The starting design is a 120-residue nanobody with no settled position on its target, an HTH iclR-type domain-containing protein from a Candidatus Aenigmatarchaeota archaeon.

Target: MEKSKRPSFYKNTSENVLKIFDVLKKARDEDGSYLTVSEISRRSGLHRWTVSRTIDMYMSQFLDVVMPEELEHVGVKIKLVRLSDPGIKKDAVLRSIRIKI

Starting nanobody: QVQLQESGGGLVQPGGSLRLSCAASGSLSSNNIIGWYRQAPGKQREQVATIVASDLAIYADSVKGRFTISRDNAKNTVYLQMNSLKPEDTAVYYCNAKLIRGGKIQNKSWGQGTQVTVSS

Co-folded model of the target and the binder:
């Protein structure tokens, strides 16, 4: 028997997606910048775990994600993120998180 | 491919300061990973300071608290402020730029290097 998600879970996830999208959209429009997960966390007010998880689970198809291997030798793992296309609309992203159960 | 030109090296006494500059021939943005590396005679080139994305700075442990990397996007220039210099900081310092394009790191550029000598 499949378990449906509660309304509060959908509201929280949608809020997180919107906060992250707004940060990424603004940066993309200003100068095409990639942002670290830490910088997205700072600008959105979301915890770093929430940002990384939300991106990976719900937004990855709309994003360019880069992990610079050359910085791993100094003990730093960095994920760089931006919207893959400046024309992506938030409504398209929100629709993609709809769950078919 | 962007061209890089370092300047600001020289001879300095222990405890002194130098400011290195790395001027780029093309536009630098937060899409570049820009850093300073150094190589002393007989040693491998090592990372000194790297600036990533929107000003995340990453330093080698040996220079933390003494060196500061910064960028001026309007001038297409990256700086390394080196304070409290020690003889072990003696090396050729190189600027390096990588470009993030299409979700991947592409196109590496190295400058020609600038000598920093710290001796009494």
């Amino acid at each position: 028997m499949e378990k449906s998600k509660r309304p509060s879970f959908y509201k929280n996830t949608s809020e997180n997606v919107l906060k992250i999208f707004d940060v990424l959209k603004k940066a993309r429009d200003e100068d095409g910048s990639y942002l670290t997960v830490s910088e997205i966390s700072r600008r959105s007010g979301l915890h770093r775990w929430t940002v990384s998880r939300t991106i990976d689970m719900y937004m990855s198809q709309f994003l360019d994600v880069v992990m610079p291997e050359e910085l791993e030798h100094v003990g730093v793992k960095i994920k760089l993120v931006r919207l893959s296309d400046p024309g992506i609309k938030k409504d398209a992203v929100l629709r993609s998180i709809r769950i078919k159960i | 491919q962007v061209q890089l030109q370092e300047s600001g090296g020289g001879l300095v006494q222990p405890g002194g300061s130098l400011r290195l500059s790395c001027a780029a021939s093309g536009s630098l943005s937060s899409n570049n990973i820009i850093g300073w590396y150094r190589q002393a005679p007989g040693k491998q080139r090592e990372q000194v300071a790297t600036i990533v994305a929107s000003d995340l700075a990453i330093y080698a442990d040996s220079v933390k608290g003494r060196f500061t990397i910064s960028r001026d996007n309007a001038k297409n220039t990256v700086y390394l402020q080196m304070n409290s210099l020690k003889p072990e900081d003696t090396a050729v310092y190189y600027c390096n730029a990588k470009l993030i394009r299409g979700g991947k790191i592409q196109n590496k550029s190295w400058g020609q290097g600038t000598q920093v000598t710290v001796s009494s």

All structures and binding effects here are computed, and none has been tested experimentally. Numbering is sequential along each chain, and residues are the nanobody's unless marked as the target's.

## Trial 1: Two loops

What happens with S54N in CDR2 and G103L in CDR3?

Prediction: The nanobody is predicted to bind more tightly. It now takes a defined position, with L103 against target D64 and N54 grazing target S33. Either substitution could be responsible, and both enter the working design.

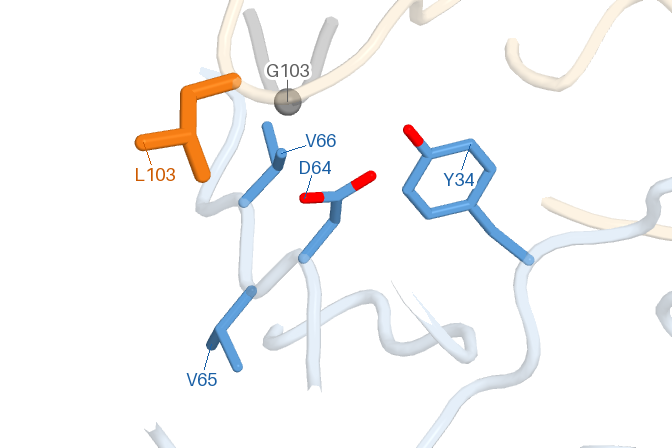
G103L beside target Y34, D64, V65 and V66, with the old side chain gray, the new orange and the target's residues blue. Throughout, dashed lines are the polar contacts of just the one model drawn; the text follows the consensus of the predictions, so the two can differ.

## Trial 2: Threonine and alanine

How do I58T in CDR2 and G102A in CDR3 fare?

Prediction: A large predicted loss. Beforehand, I58 rests on hydrophobic target L71, V76 and I78, while the G102 backbone hydrogen-bonds to target Y34. Afterward, no reliable placement emerges. Threonine may be too small and polar for that patch, or alanine may restrict the loop.

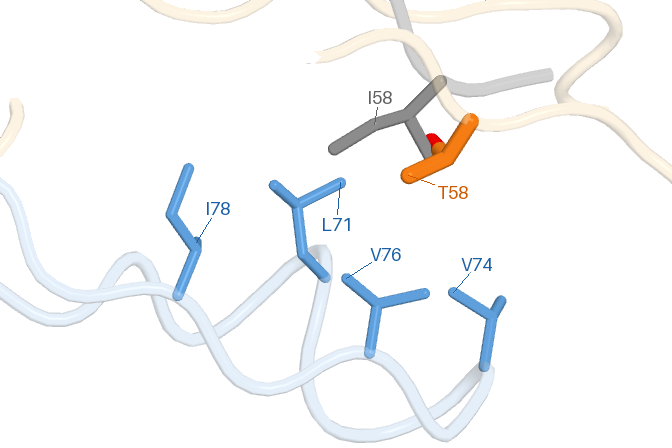
I58T beside target L71, V74, V76 and I78.

## Trial 3: Across the loops

What about N32Q, D55E, G102E and L103V?

Prediction: The set is predicted to be very damaging. In the working design, N32 and G102 engage target Y34, L103 meets target D64, and D55 lies near like-charged target E39. The variant finds no stable fit. E55 retains the negative charge and E102 adds another, which may suit this acidic neighborhood poorly.

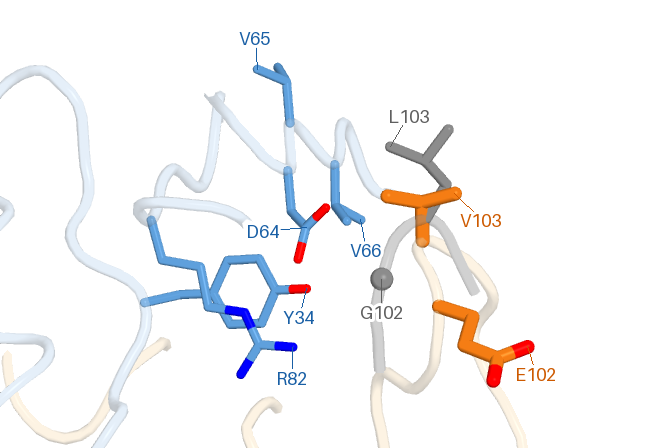
L103V and G102E beside target Y34, D64, V65, V66 and R82.

## Trial 4: Length and branching

Where do S30Q, D55E, I58L and R101T lead?

Prediction: To a predicted loss. S30 and R101 originally just brush target D31 and Y34, respectively. Leucine's different branching could disturb the hydrophobic packing at 58, but the variant's position is too uncertain to identify a cause.

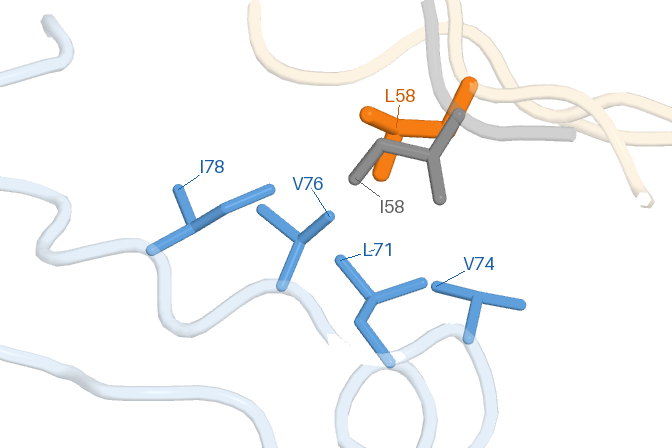
I58L beside target L71, V74, V76 and I78.

## Trial 5: A charge in CDR2

What does T50E do alone?

Prediction: It is predicted to be harmful. Threonine scarcely reaches target L71, whereas glutamate presses against it. Placing a charge against a hydrophobic side chain probably costs more than the added contact repays.

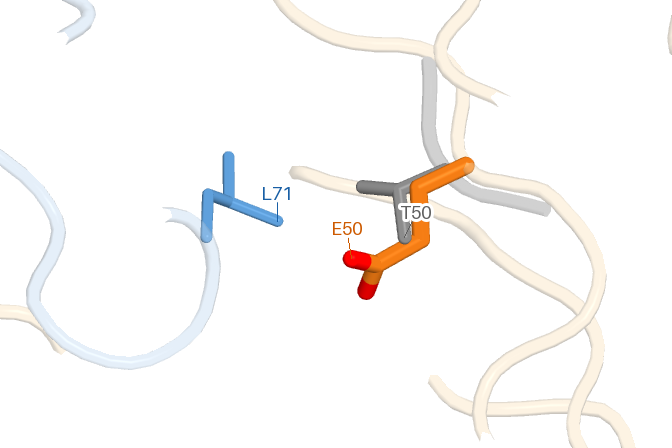
T50E beside target L71.

## Trial 6: Within CDR3

And I100A with K104R?

Prediction: The variant is predicted to bind more weakly. I100 originally sits against target Y34, V66 and L80, while K104 has no consistent partner. With both replaced, the nanobody has no dependable placement, and their effects cannot be separated.

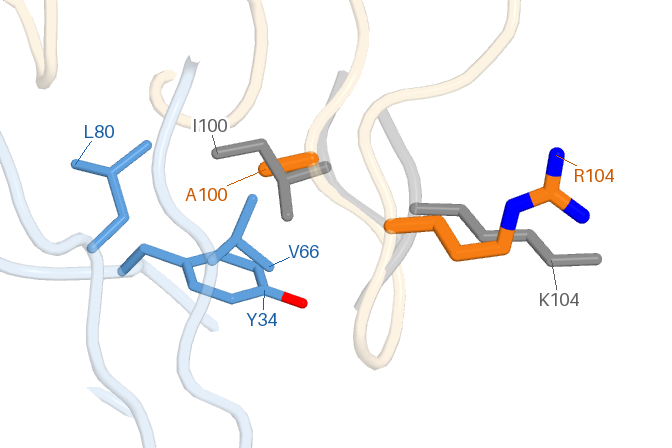
I100A and K104R with target Y34, V66 and L80.

## Trial 7: A hydroxyl at 103

What follows from L103S?

Prediction: A large predicted gain. Where leucine leans on acidic target D64, serine hydrogen-bonds to the backbone of target V65. A small polar side chain appears to suit this strand. Elsewhere, I33, V52 and L56 gain packing on target L80, T36 and K77, respectively, while I105 leaves target V66 and P68. S103 joins the working design.

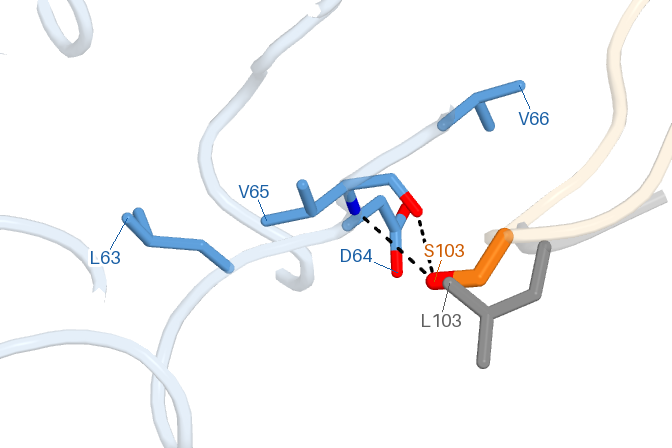
L103S beside target L63, D64, V65 and V66.

## Trial 8: One larger, one smaller

How does I58F combine with I100A?

Prediction: The pair is predicted to be harmful. F58 keeps target L71 and I78 but trades target V74 for V76. A100 keeps target Y34 but no longer reaches target V66. New hydrogen bonds from S30 and N31 apparently fail to offset the altered packing, which includes contacts lost by V52 and L56.

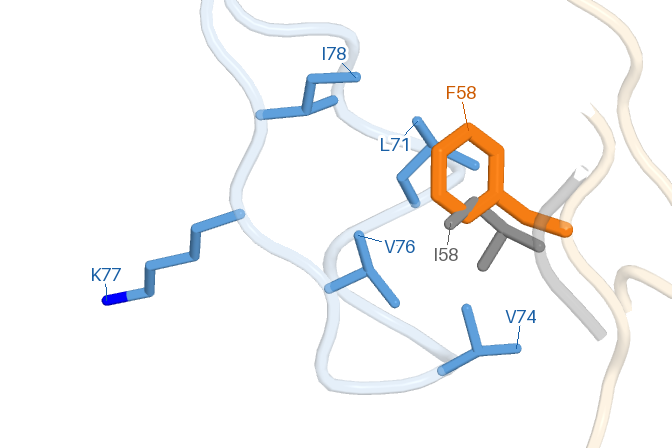
I58F beside target L71, V74, V76, K77 and I78.

## Trial 9: Added bulk

What comes of I33Y, A53L, I58Y and G102A?

Prediction: The nanobody is predicted to bind far more weakly. Y33 gains a hydrogen bond to target E70 but leaves target L80, L53 meets target Y34, and Y58 stays on the hydrophobic patch. However, position 102 loses its backbone bond to target Y34 and the nanobody shifts, perhaps to accommodate the bulk.

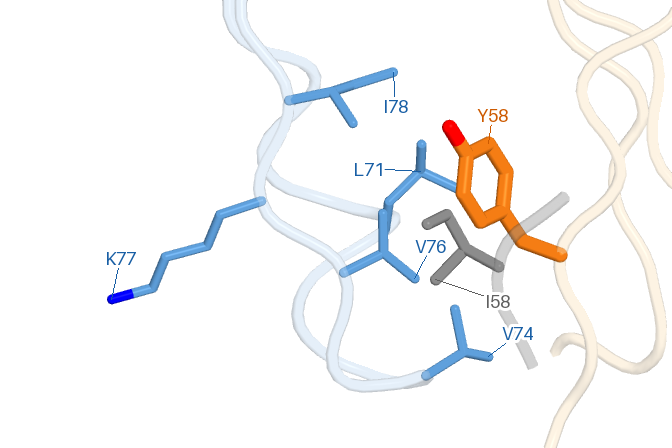
I58Y beside target L71, V74, V76, K77 and I78.

## Trial 10: Mostly CDR3

What is the effect of V52S, K98R, R101L and G102W?

Prediction: The predicted loss is large. These substitutions alter residues that pack against target T36 and L80 (V52), form a salt bridge with target E70 (K98) and meet target Y34 (R101 and G102). No convincing arrangement remains. Tryptophan may not fit where glycine does, though any of the four could contribute.

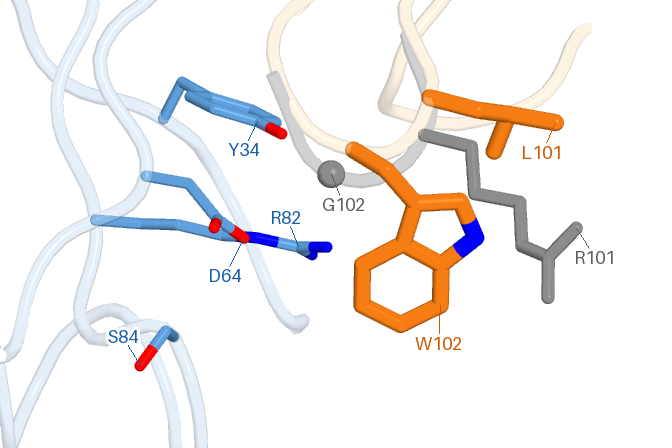
G102W and R101L beside target Y34, D64, R82 and S84.

## Trial 11: Rearranged charges

How about N32E, D55N, G102K and S103A?

Prediction: Together they are predicted to be strongly damaging. N55 removes the like-charge pairing with target E39. But position 32 loses its packing on target Y34, and positions 102 and 103 lose their hydrogen bonds to target Y34 and V65. Those losses plausibly outweigh the relief.

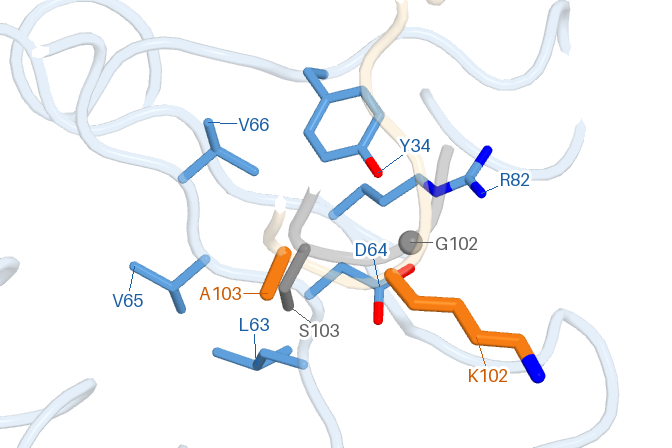
S103A and G102K beside target Y34, L63 to V66, and R82.

## Trial 12: Nonpolar side chains

What do S30V, A53P, I100A and I105L bring?

Prediction: They are predicted to be advantageous, and all four enter the working design. Three previously loose positions now pack: V30 on target S33, P53 on target Y34 and L80, and L105 on target V66 and P68. N31 gains hydrogen bonds to the target backbone at G32 and Y34, although I33 and V52 lose some packing. A100 again keeps only target Y34. Having appeared in both losses and a gain, its own effect is unresolved.

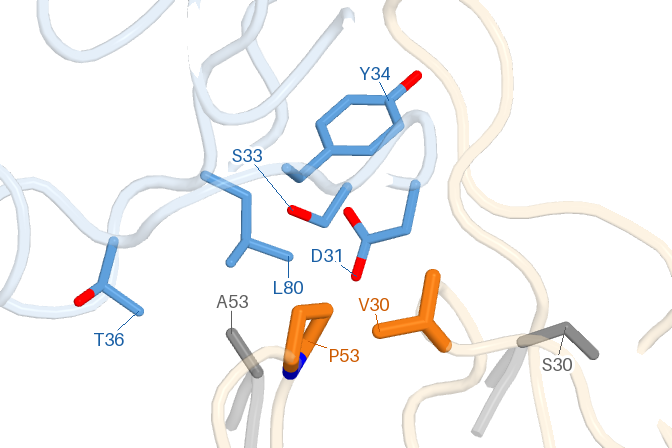
A53P and S30V beside target D31, S33, Y34, T36 and L80.

## Trial 13: Glycine at 105

What does L105G do?

Prediction: It is predicted to be very harmful. Glycine gives up leucine's packing on target V66 and P68, and hydrogen bonds vanish between Y37 and target E70 and between N54 and target Y34 and R43. This single substitution suggests that L105 steadies the wider interface.

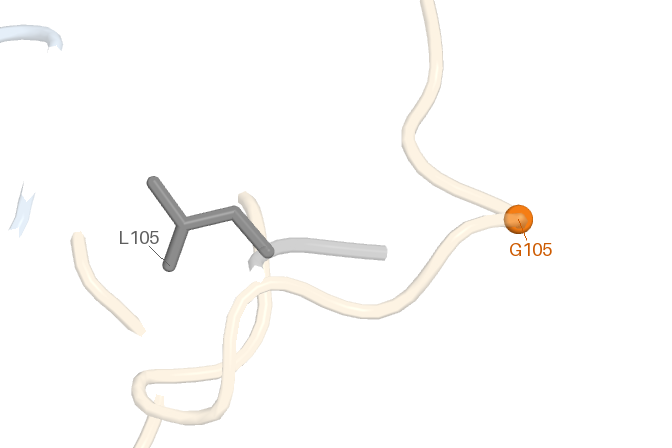
L105G, with the old nanobody overlaid on the new pose and no target residue near enough to draw.

## Trial 14: Rings in CDR2

How do V52H and I58W fare?

Prediction: Another large predicted loss. H52, like valine, makes only glancing contact. W58 keeps target L71 but exchanges target V74 and I78 for H73. The nanobody shifts, losing hydrogen bonds to target E70 and R43, so the rings may be too bulky here.

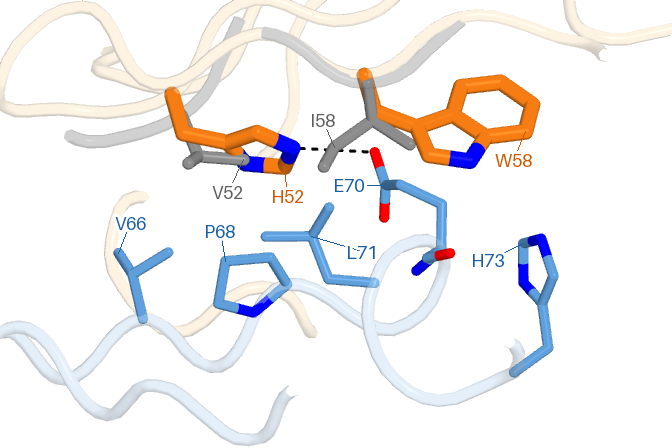
I58W and V52H beside target V66, P68, E70, L71 and H73, with the old nanobody overlaid on the new pose.

## Trial 15: A ring at 103

What about S103F alone?

Prediction: The variant is predicted to bind more weakly. Phenylalanine lies against target D64, as leucine does in trial 1, and has no hydroxyl to bond with the backbone of target V65. N54 also trades its bond to target R43 for one to the backbone of target T36. The comparison again points to serine's hydrogen bond.

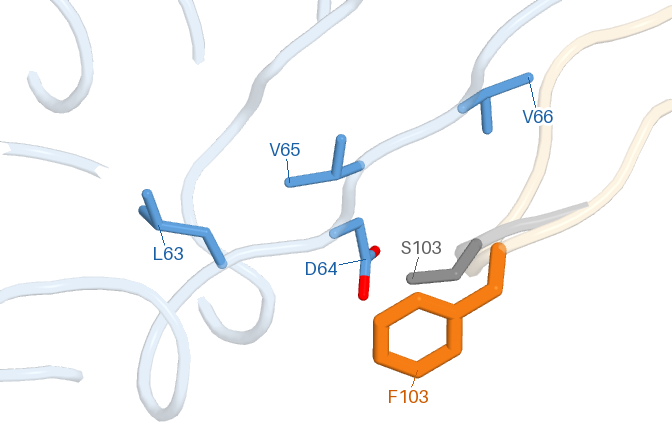
S103F beside target L63, D64, V65 and V66.

## Trial 16: Isoleucine and glycine

Where do P53I and S103G lead?

Prediction: They are predicted to be highly damaging. I53 preserves proline's contacts with target Y34 and L80, but G103 only skims the strand and loses the bond to target V65. Y37 and N54 also lose hydrogen bonds. The missing hydroxyl is a likely contributor, though greater loop flexibility may matter too.

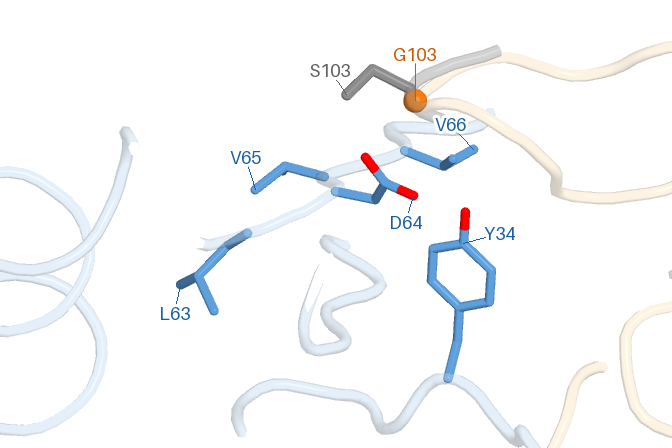
S103G beside target Y34 and L63 to V66.

## What this target wants

The best design comes from trial 12 and is predicted to bind far more tightly than the start, with moderate confidence in its modeled interface. It carries S30V, A53P, S54N, I100A, G103S and I105L.

Final nanobody: QVQLQESGGGLVQPGGSLRLSCAASGSLSVNNIIGWYRQAPGKQREQVATIVPNDLAIYADSVKGRFTISRDNAKNTVYLQMNSLKPEDTAVYYCNAKLARGSKLQNKSWGQGTQVTVSS

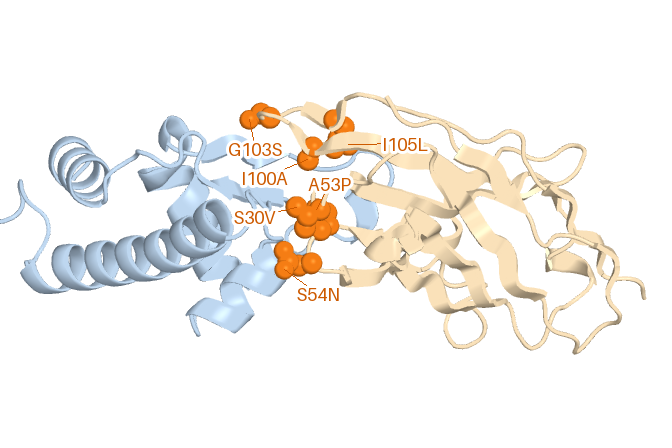
The final complex, with the target pale blue, the nanobody pale orange and side chains that differ from the start as orange spheres.

The predictions most clearly favor a small hydrogen-bonding serine at 103, facing the backbone of target V65, and a hydrophobic leucine at 105, covering target V66 and P68. Single substitutions support both.

Combined substitutions suggest keeping glycine at 102 for its backbone bond to target Y34, isoleucine at 58 against target L71, V74 and I78, and compact nonpolar residues at 30 and 53. Around these, N31 and N54 bond to the target backbone, N54 also reaches target R43, and Y37 and K98 pair with target E70.

The predictions disfavor a negative charge at 50, bulky hydrophobic residues at 103 and glycine at 105. Every set that replaces I58 or G102 also brings a predicted loss.